The target is the chemoreceptor glutamine deamidase CheD.

Target sequence: MSTTEAVVIKVGIADVKIARFPDTIRTSGLGSCVGLVLYDKEKQTAGLVHVMLPDSTLSKTAELNRAKYADTAVQTTIDMLIEAGCRKFALKAKLAGGSEMFKFKSTNDLMKIGPRNVLAIKEQLSLFNIPIISEDTGGSSGRTIEFEPKSCMLHIRTVKQGEKTI

Starting nanobody, numbered straight along the chain: EVKLVESGGGLVQPGGSLRLSCAASGSISILDDMGWYRQTPGKQRDLVADIFDGGIAYYGDSVKGRFTISRDNTKNTVYLQMNSLKPEDTAVYYCYGLDFRGPEYWGQGTQVTVSS

Predicted complex (target, then binder):
């Protein structure tokens, strides 16, 4: 069969993968984690990374999962997209997640992990001059997201909130 | 059509335990998100626990540390182990499931009563 059938590429927690049209790419379980999509529209190619934590500099070990932390995940996804034939200057971003799944009063006003993940990712995107086209961050619900490289639309599902497209 | 079937509710004393299960029957697709909400009369449904097909789980603050959610994707079944039950855990517990491109599914609910 010469026709290519589209598959949904699934990205787990603290992982990163690349998808090309006609495939789509999905990650679930975005509570305080952030799903970041970097894409090149004309190459119809995207990377999706499921980021758990804002900052890798707290780790002293050499065995670092580069997809897990915002500061290494953004660079890693860029590098994978360039290797896949994307153009760095054309990369654009969409992101979702970074929720506070539970109200929790901080006794010392420390920022929750969700908002910290979002902030850290935005700082990295700024350092690499990658524009954020759309986002659906914060809130108190977990999300599943799926990106279509052809349309460049990010679909978001949340219990009791239906489907949103950004 | 997918149908969610809950089991395991009942009456239990404070400090006791119950295990709820919820099996998805019908269409075979692995649901992207499954979990439990609970409702007391006159209130909105509150999140108890949520688990995604990759195994990532989230809990409501009032049950964290006492309840554990798990799932068996080969059976499209979700489980809720409820330990150290308190009277305030008394509620109707609803199983739910979410198919990303499809509908949201809800069970009929199972009563959990924590009372001496």
């Amino acid at each position: 069969m010469s026709t290519t059938e589209a598959v949904v590429i699934k990205v787990g927690i603290a992982d990163v993968k690349i998808a090309r049209f006609p495939d789509t790419i999905r990650t679930s379980g975005l509570g305080s984690c952030v799903g970041l999509v970097l894409y090149d529209k004309e190459k119809q190619t995207a990377g999706l990374v499921h980021v758990m934590l804002p900052d890798s500099t707290l780790s002293k070990t050499a065995e670092l999962n580069r997809a897990k932390y915002a500061d290494t995940a953004v660079q890693t996804t860029i590098d994978m997209l360039i290797e896949a034939g994307c153009r760095k200057f054309a990369l654009k971003a969409k992101l979702a997640g970074g929720s506070e799944m539970f109200k929790f009063k901080s006794t010392n006003d420390l920022m929750k992990i969700g908002p910290r993940n979002v902030l850290a990712i935005k700082e990295q995107l700024s350092l690499f001059n990658i524009p954020i086209i759309s986002e659906d961050t914060g809130g108190s619900s977990g999300r599943t997201i799926e990106f279509e490289p052809k349309s460049c639309m990010l679909h978001i599902r949340t219990v009791k909130q239906g489907e949103k497209t950004i | 059509e997918v149908k969610l079937v809950e089991s395991g509710g009942g009456l239990v004393q404070p400090g006791g335990s119950l295990r709820l299960s919820c099996a998805a029957s019908g269409s075979i697709s692995i649901l992207d998100d499954m979990g439990w909400y609970r409702q007391t009369p006159g209130k909105q449904r509150d999140l108890v626990a949520d688990i995604f097909d990759g195994g990532i789980a989230y809990y409501g603050d009032s049950v964290k540390g006492r309840f554990t959610i798990s799932r068996d994707n080969t059976k499209n079944t979700v489980y809720l182990q409820m330990n150290s039950l308190k009277p305030e855990d008394t509620a109707v517990y609803y199983c739910y499931g979410l198919d990303f491109r499809g509908p949201e599914y809800w069970g009929q609910g199972t009563q959990v009563t924590v009372s001496s």

Every structure and binding effect described here is a prediction from evaluating computer-built interfaces, and none has been measured.

The first design combines D33P in CDR1, Y58W in CDR2 and Y96H in CDR3. Against the target, these changes make for a worse predicted binder. The binder's Y58 lies against target G29, G31 and M101 and hydrogen bonds to the backbone of both glycines, whereas tryptophan keeps only the M101 contact. Proline at 33 sits more firmly on target V159 than the aspartate does, but histidine at 96 lets go of that same valine. Nearby, the binder's D32 trades its salt bridge with target R26 for a hydrogen bond to target S28, while the binder's D53 loses its own bond to that serine. With three changes at once we cannot assign blame, and the starting nanobody remains the parent sequence.

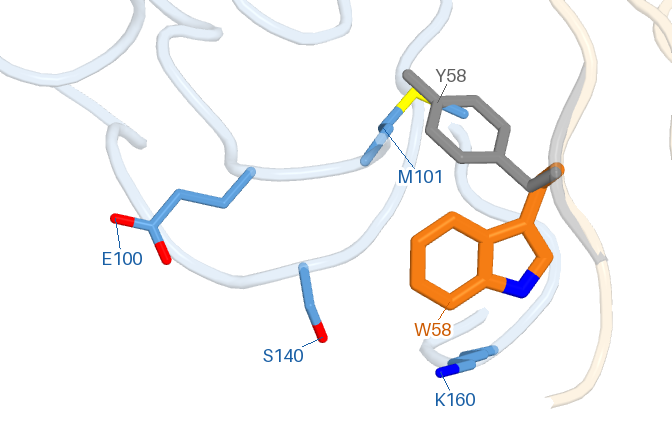
Y58W near target E100, M101, S140 and K160, with the old binder laid onto the new pose; in the close-ups the old side chain is gray, the new one orange and the target's residues blue. Only one of the repeated predictions is pictured each time, with dashes for its possible hydrogen bonds; a bond that most other predictions lack is treated as absent in the text.

The F52I form of the binder, altered in CDR2, is predicted to grip the target far less tightly. The phenylalanine rests on target S28, G29 and G142, and with isoleucine the model finds no convincing way to seat the nanobody. Glycines leave the backbone exposed, so I would infer that a flat ring suits this surface in a way a branched aliphatic group cannot. F52 stays.

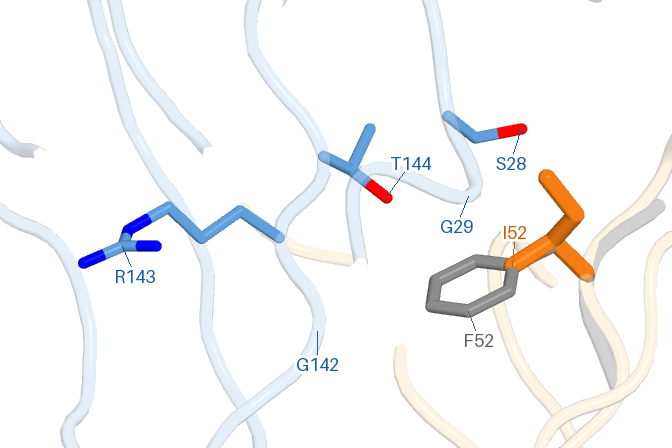
F52I beside target S28, G29, G142, R143 and T144, with the variant laid onto the earlier design's pose.

If D33A is applied to the binder, binding is expected to go down sharply. The aspartate only grazes target V159, yet the alanine version has no reliable docked arrangement. So faint a contact does not explain so large an effect. The parent sequence keeps D33.

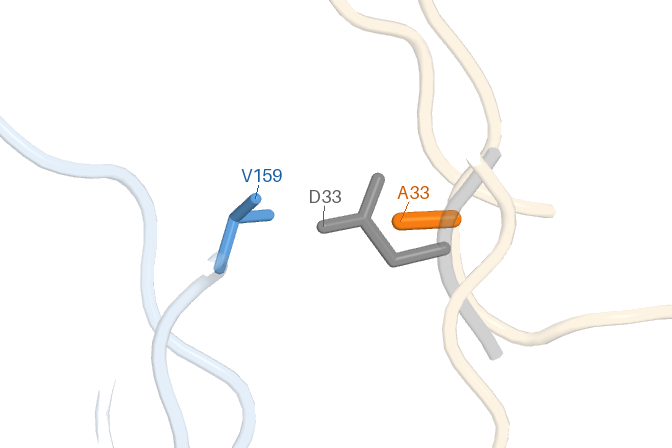
D33A shown with target V159.

Against the target, F52L makes for a much worse binder in the prediction. Leucine is hydrophobic and, like phenylalanine, branches at the gamma carbon, but the ring's contacts with target S28, G29 and G142 give way to a complex that cannot be placed with confidence. Taken with the isoleucine result, this suggests that hydrophobicity alone is not enough here, and the change is dropped.

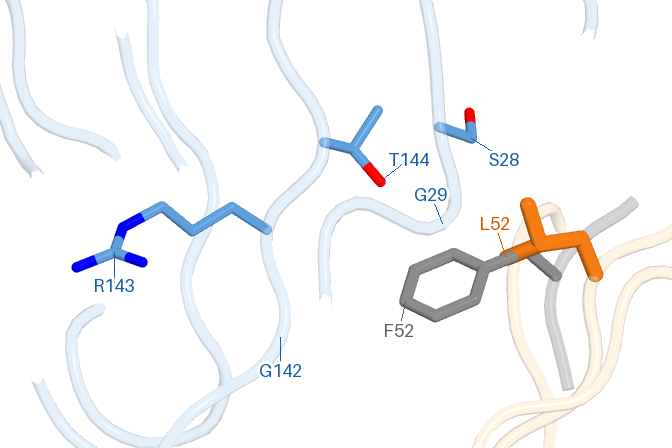
F52L next to target S28, G29, G142, R143 and T144.

The G54N form, another change in CDR2, grips the target more tightly in the model. Glycine has no side chain to offer and merely brushes target S28. Asparagine hydrogen bonds to both the backbone and the side chain of that serine. A short, neutral amide can donate and accept hydrogen bonds, which plausibly makes it a good partner for this small polar residue on a target strand. G54N becomes part of the parent sequence.

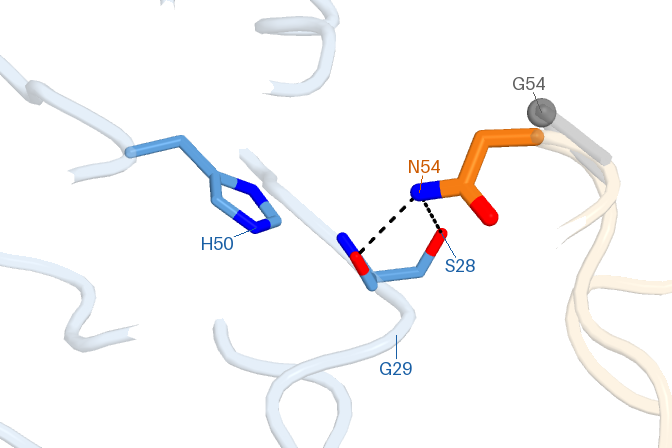
G54N with target S28, G29 and H50.

If Y58T is applied to this new parent sequence, predicted binding goes down. The tyrosine hydrogen bonds to the backbone of target G29 and G31 and leans on G31 and M101, while threonine manages only a glancing contact with M101. Both side chains carry a hydroxyl, but threonine holds it close to the main chain, probably too close to span the gap. Y58 is retained.

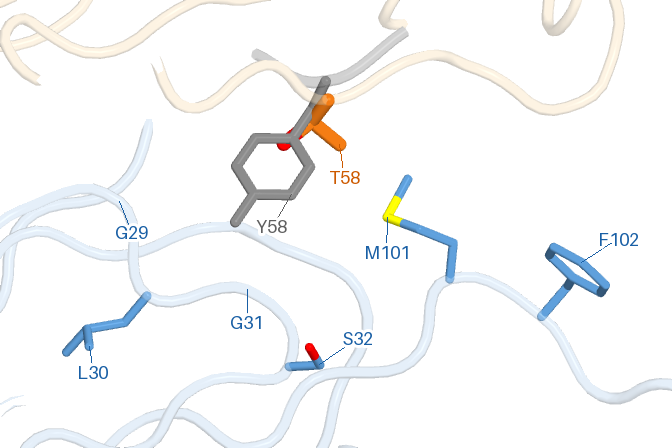
Y58T near target G29, L30, G31, S32, M101 and F102.

Against the target, F52R makes for a far poorer predicted binder. Where phenylalanine covers target S28, G29 and G142, arginine yields no trustworthy model of the complex. Its guanidinium group is planar, but it is also charged and sits at the end of a flexible chain. The likely requirement is a face that is both flat and nonpolar, so the parent sequence is unchanged.

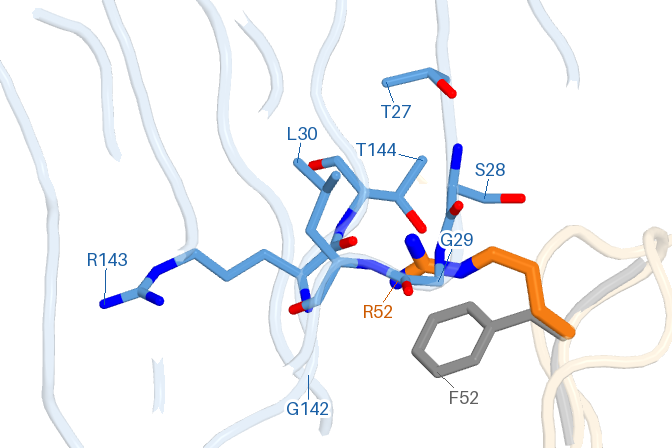
F52R laid onto the earlier design's pose, with target residues including S28, G29, G142 and R143.

The next design carries I56V in CDR2 together with L98T and D99I in CDR3, and this form is predicted to grip the target more tightly. Locally there is little to account for it. Valine at 56 keeps the contact with target G29 but no longer reaches I13, and threonine at 98 touches target R157 more lightly than leucine does. Position 99 exchanges a marginal contact with target R157 for an equally marginal one with E163.

The larger difference is that the nanobody settles into a new position. Its D33 now lies against target R157 and forms a salt bridge with it, and framework residue L47 takes over from Y37 against target K160. The binder's Y58 gives up its hydrogen bonds to target G29 and G31, and now sits among M101, S140, S141 and V159. The gain may come from this reseating, though no single change can be credited. All three are carried into the parent sequence.

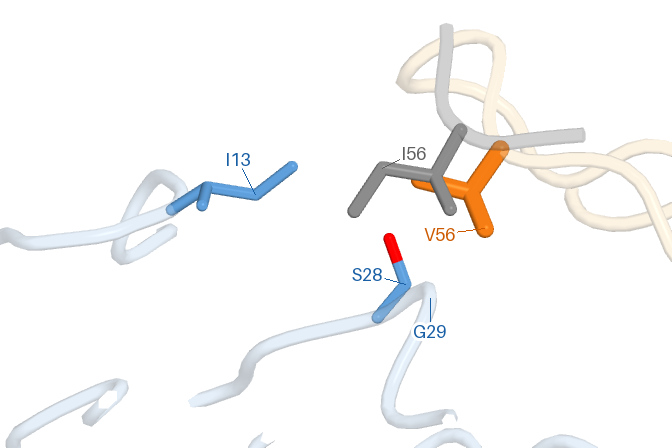
I56V beside target I13, S28 and G29.

If Y58T is applied in this new setting, binding is computed to fall steeply. The tyrosine here contacts target M101, S140, S141 and V159 and hydrogen bonds to the S140 backbone, and threonine only skims these residues and G142. The loss also spreads, as the binder's N54 gives up a hydrogen bond to target S28 and its framework K64 loses one to the backbone of target M101. In both arrangements, then, threonine seems too short for the position, and it is again left out.

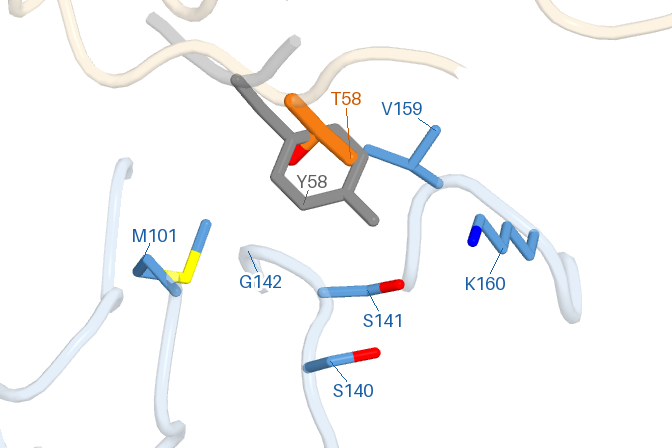
Y58T among target M101, S140, S141, G142, V159 and K160.

Against the target, Y58M makes for a better binder by prediction. Methionine keeps the contacts with target M101, S141 and V159, while losing both the contact and the hydrogen bond with S140. Evidently neither the ring nor the hydroxyl is required in this arrangement. My reading is that the position needs reach and nonpolar surface, and that a flexible thioether fits between the target's methionine and valine more comfortably than a rigid ring. M58 joins the parent sequence.

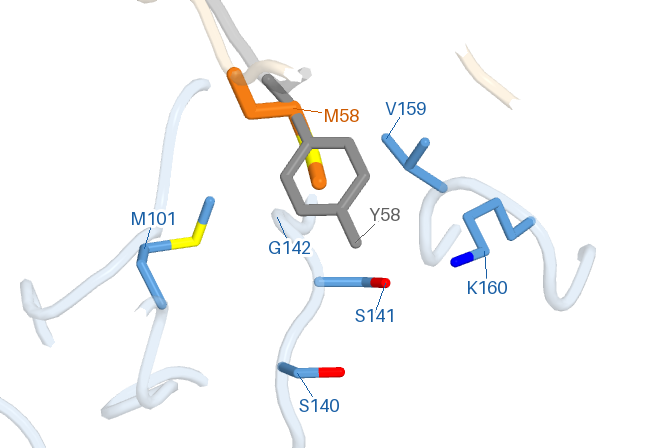
Y58M with target M101, S140, S141, G142, V159 and K160.

The form bearing D33S, D50P and F52L is expected to grip the target much less tightly. In the parent sequence, D33 pairs with target R157, D50 in CDR2 rests on target V159, and F52 covers target S28, G29, G142, R143 and V159. With all three replaced, no dependable binding mode emerges. F52L has this effect on its own in the starting nanobody and could be sufficient here, so we learn little about the serine or the proline. None of the three is kept.

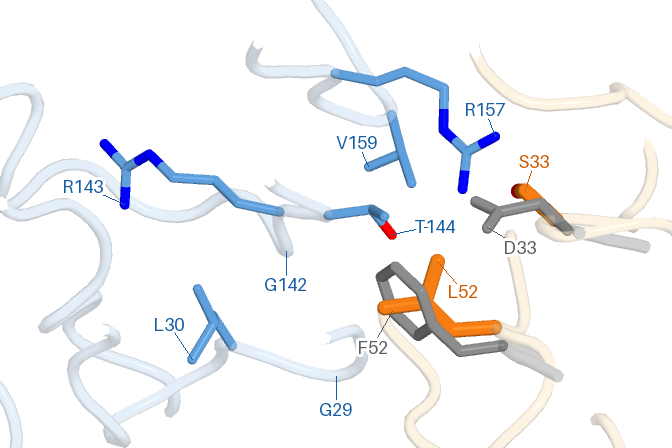
F52L and D33S near target G29, G142, R143, T144, R157 and V159.

If N54E is applied, modelled binding goes down. Glutamate touches target I13 and S28 but loses the asparagine's hydrogen bond to the S28 backbone. Its neighbours in the binder rearrange too: F52 comes off target S28, D53 loses its hydrogen bond to that serine, and D32 abandons target R26 for hydrogen bonds with S28 and T144. A longer side chain that cannot donate a hydrogen bond, and that adds negative charge beside D53, probably unsettles this polar network. N54 stays.

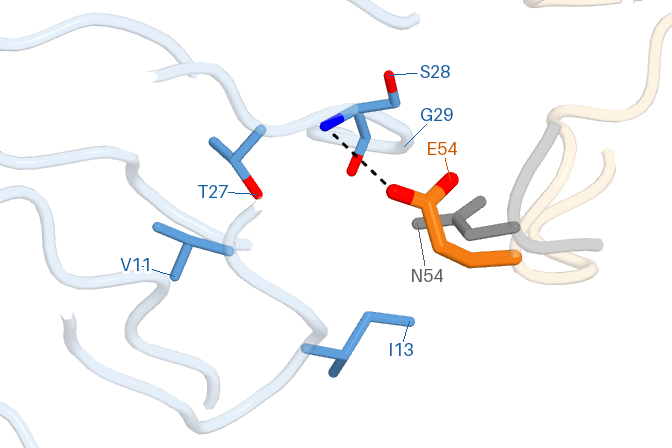
N54E with target V11, I13, T27, S28 and G29.

Against the target, G102Y in CDR3 makes for a far worse predicted binder. The glycine is only just in touch with target E163, and the tyrosine finds no lasting partner on the target. The only new contact is elsewhere, between the binder's N54 and target I13, so the contacts do not explain the drop. The loop may need a backbone conformation that glycine adopts easily, but that is conjecture. The parent sequence keeps G102.

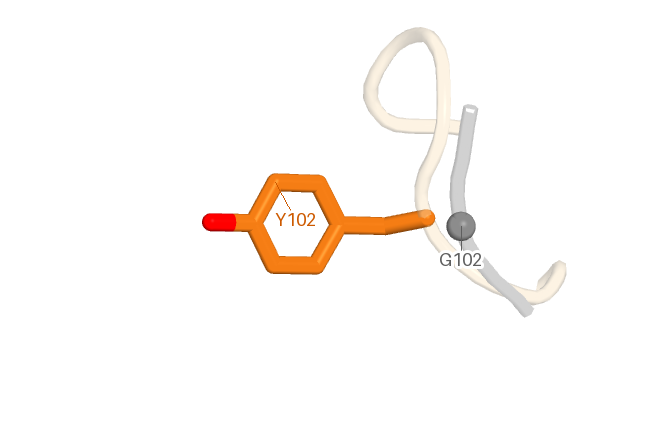
G102Y, with no target residue close enough to be drawn.

The D33N form is predicted to grip the target about as tightly as the parent sequence. Asparagine loses the contact and salt bridge with target R157 and only brushes T144 and V159. That salt bridge therefore seems to be worth less than it looks. Given the earlier result with alanine, the size and polarity shared by aspartate and asparagine may matter more than the charge, although the two changes are made in different backgrounds. With no clear gain, D33 remains.

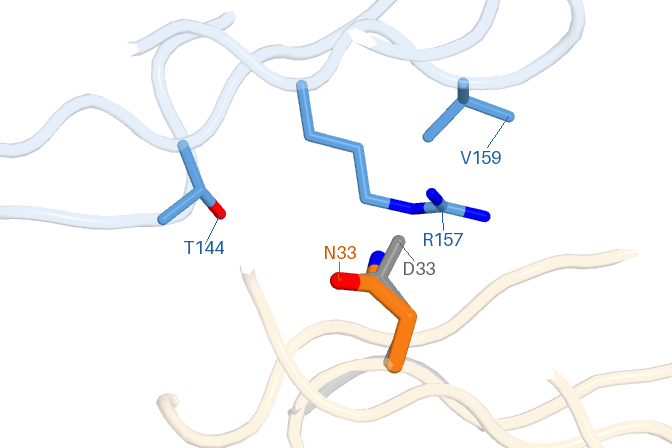
D33N near target T144, R157 and V159.

If D50E, F52V and D53S are applied together in CDR2, binding is expected to go down a long way. The changes lengthen the side chain resting on target V159, remove the ring from the G29 and G142 surface, and take away the carboxylate that pairs with target K10 and hydrogen bonds to S28. The resulting complex cannot be modelled with any assurance. Losing F52 fits the earlier results at that position, but the three effects cannot be separated, and the parent sequence stands.

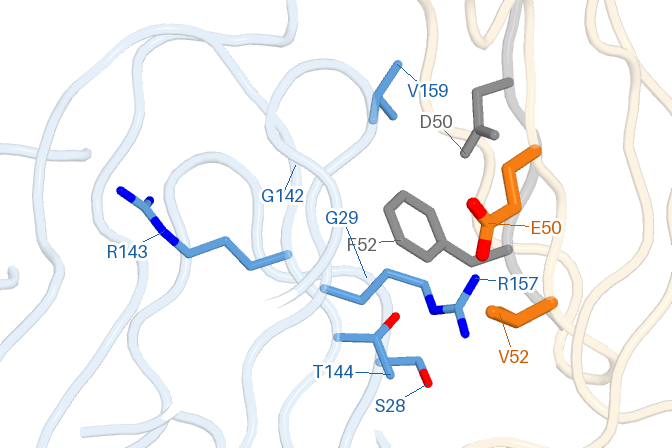
F52V and D50E with target S28, G29, G142, R143, T144, R157 and V159.

The best design overall carries G54N, I56V, Y58M, L98T and D99I. It is predicted to bind far better than the starting nanobody, and its interface is modelled with confidence.

Final sequence: EVKLVESGGGLVQPGGSLRLSCAASGSISILDDMGWYRQTPGKQRDLVADIFDNGVAMYGDSVKGRFTISRDNTKNTVYLQMNSLKPEDTAVYYCYGTIFRGPEYWGQGTQVTVSS

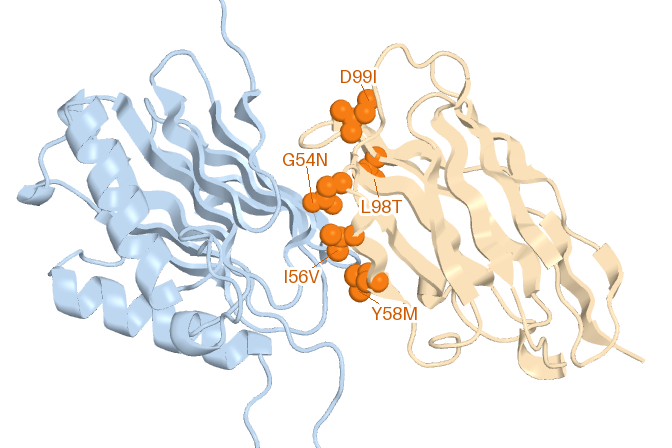
The whole final complex, with the target in pale blue, the binder in pale orange and the side chains that differ from the start as orange spheres.

What the predictions favor most clearly against CheD is phenylalanine at binder position 52, lying over target S28, G29 and G142. Every design that puts an aliphatic or charged residue there fares far worse. Beside it, they favor a short neutral amide at 54 that can hydrogen bond to target S28, in preference to glycine or glutamate. Position 58 does best with a long, flexible, nonpolar side chain reaching target M101, S141 and V159, and poorly with threonine. V56, T98 and I99 are supported only as a set.

The rest of the modelled interface pairs binder D32 with target R26, D53 with K10 and R101 with E148. The binder's F100 lies across target R26, T144, I145, E146, H155 and R157, and its L47 and D50 rest on target V159. None of these binder residues is changed in isolation, so the case for keeping them is structural. Finally, the predictions favor aspartate or asparagine at 33 and glycine at 102. Alanine at the first and tyrosine at the second are best avoided, even though the residues they replace make hardly any contact with the target when those changes are tried.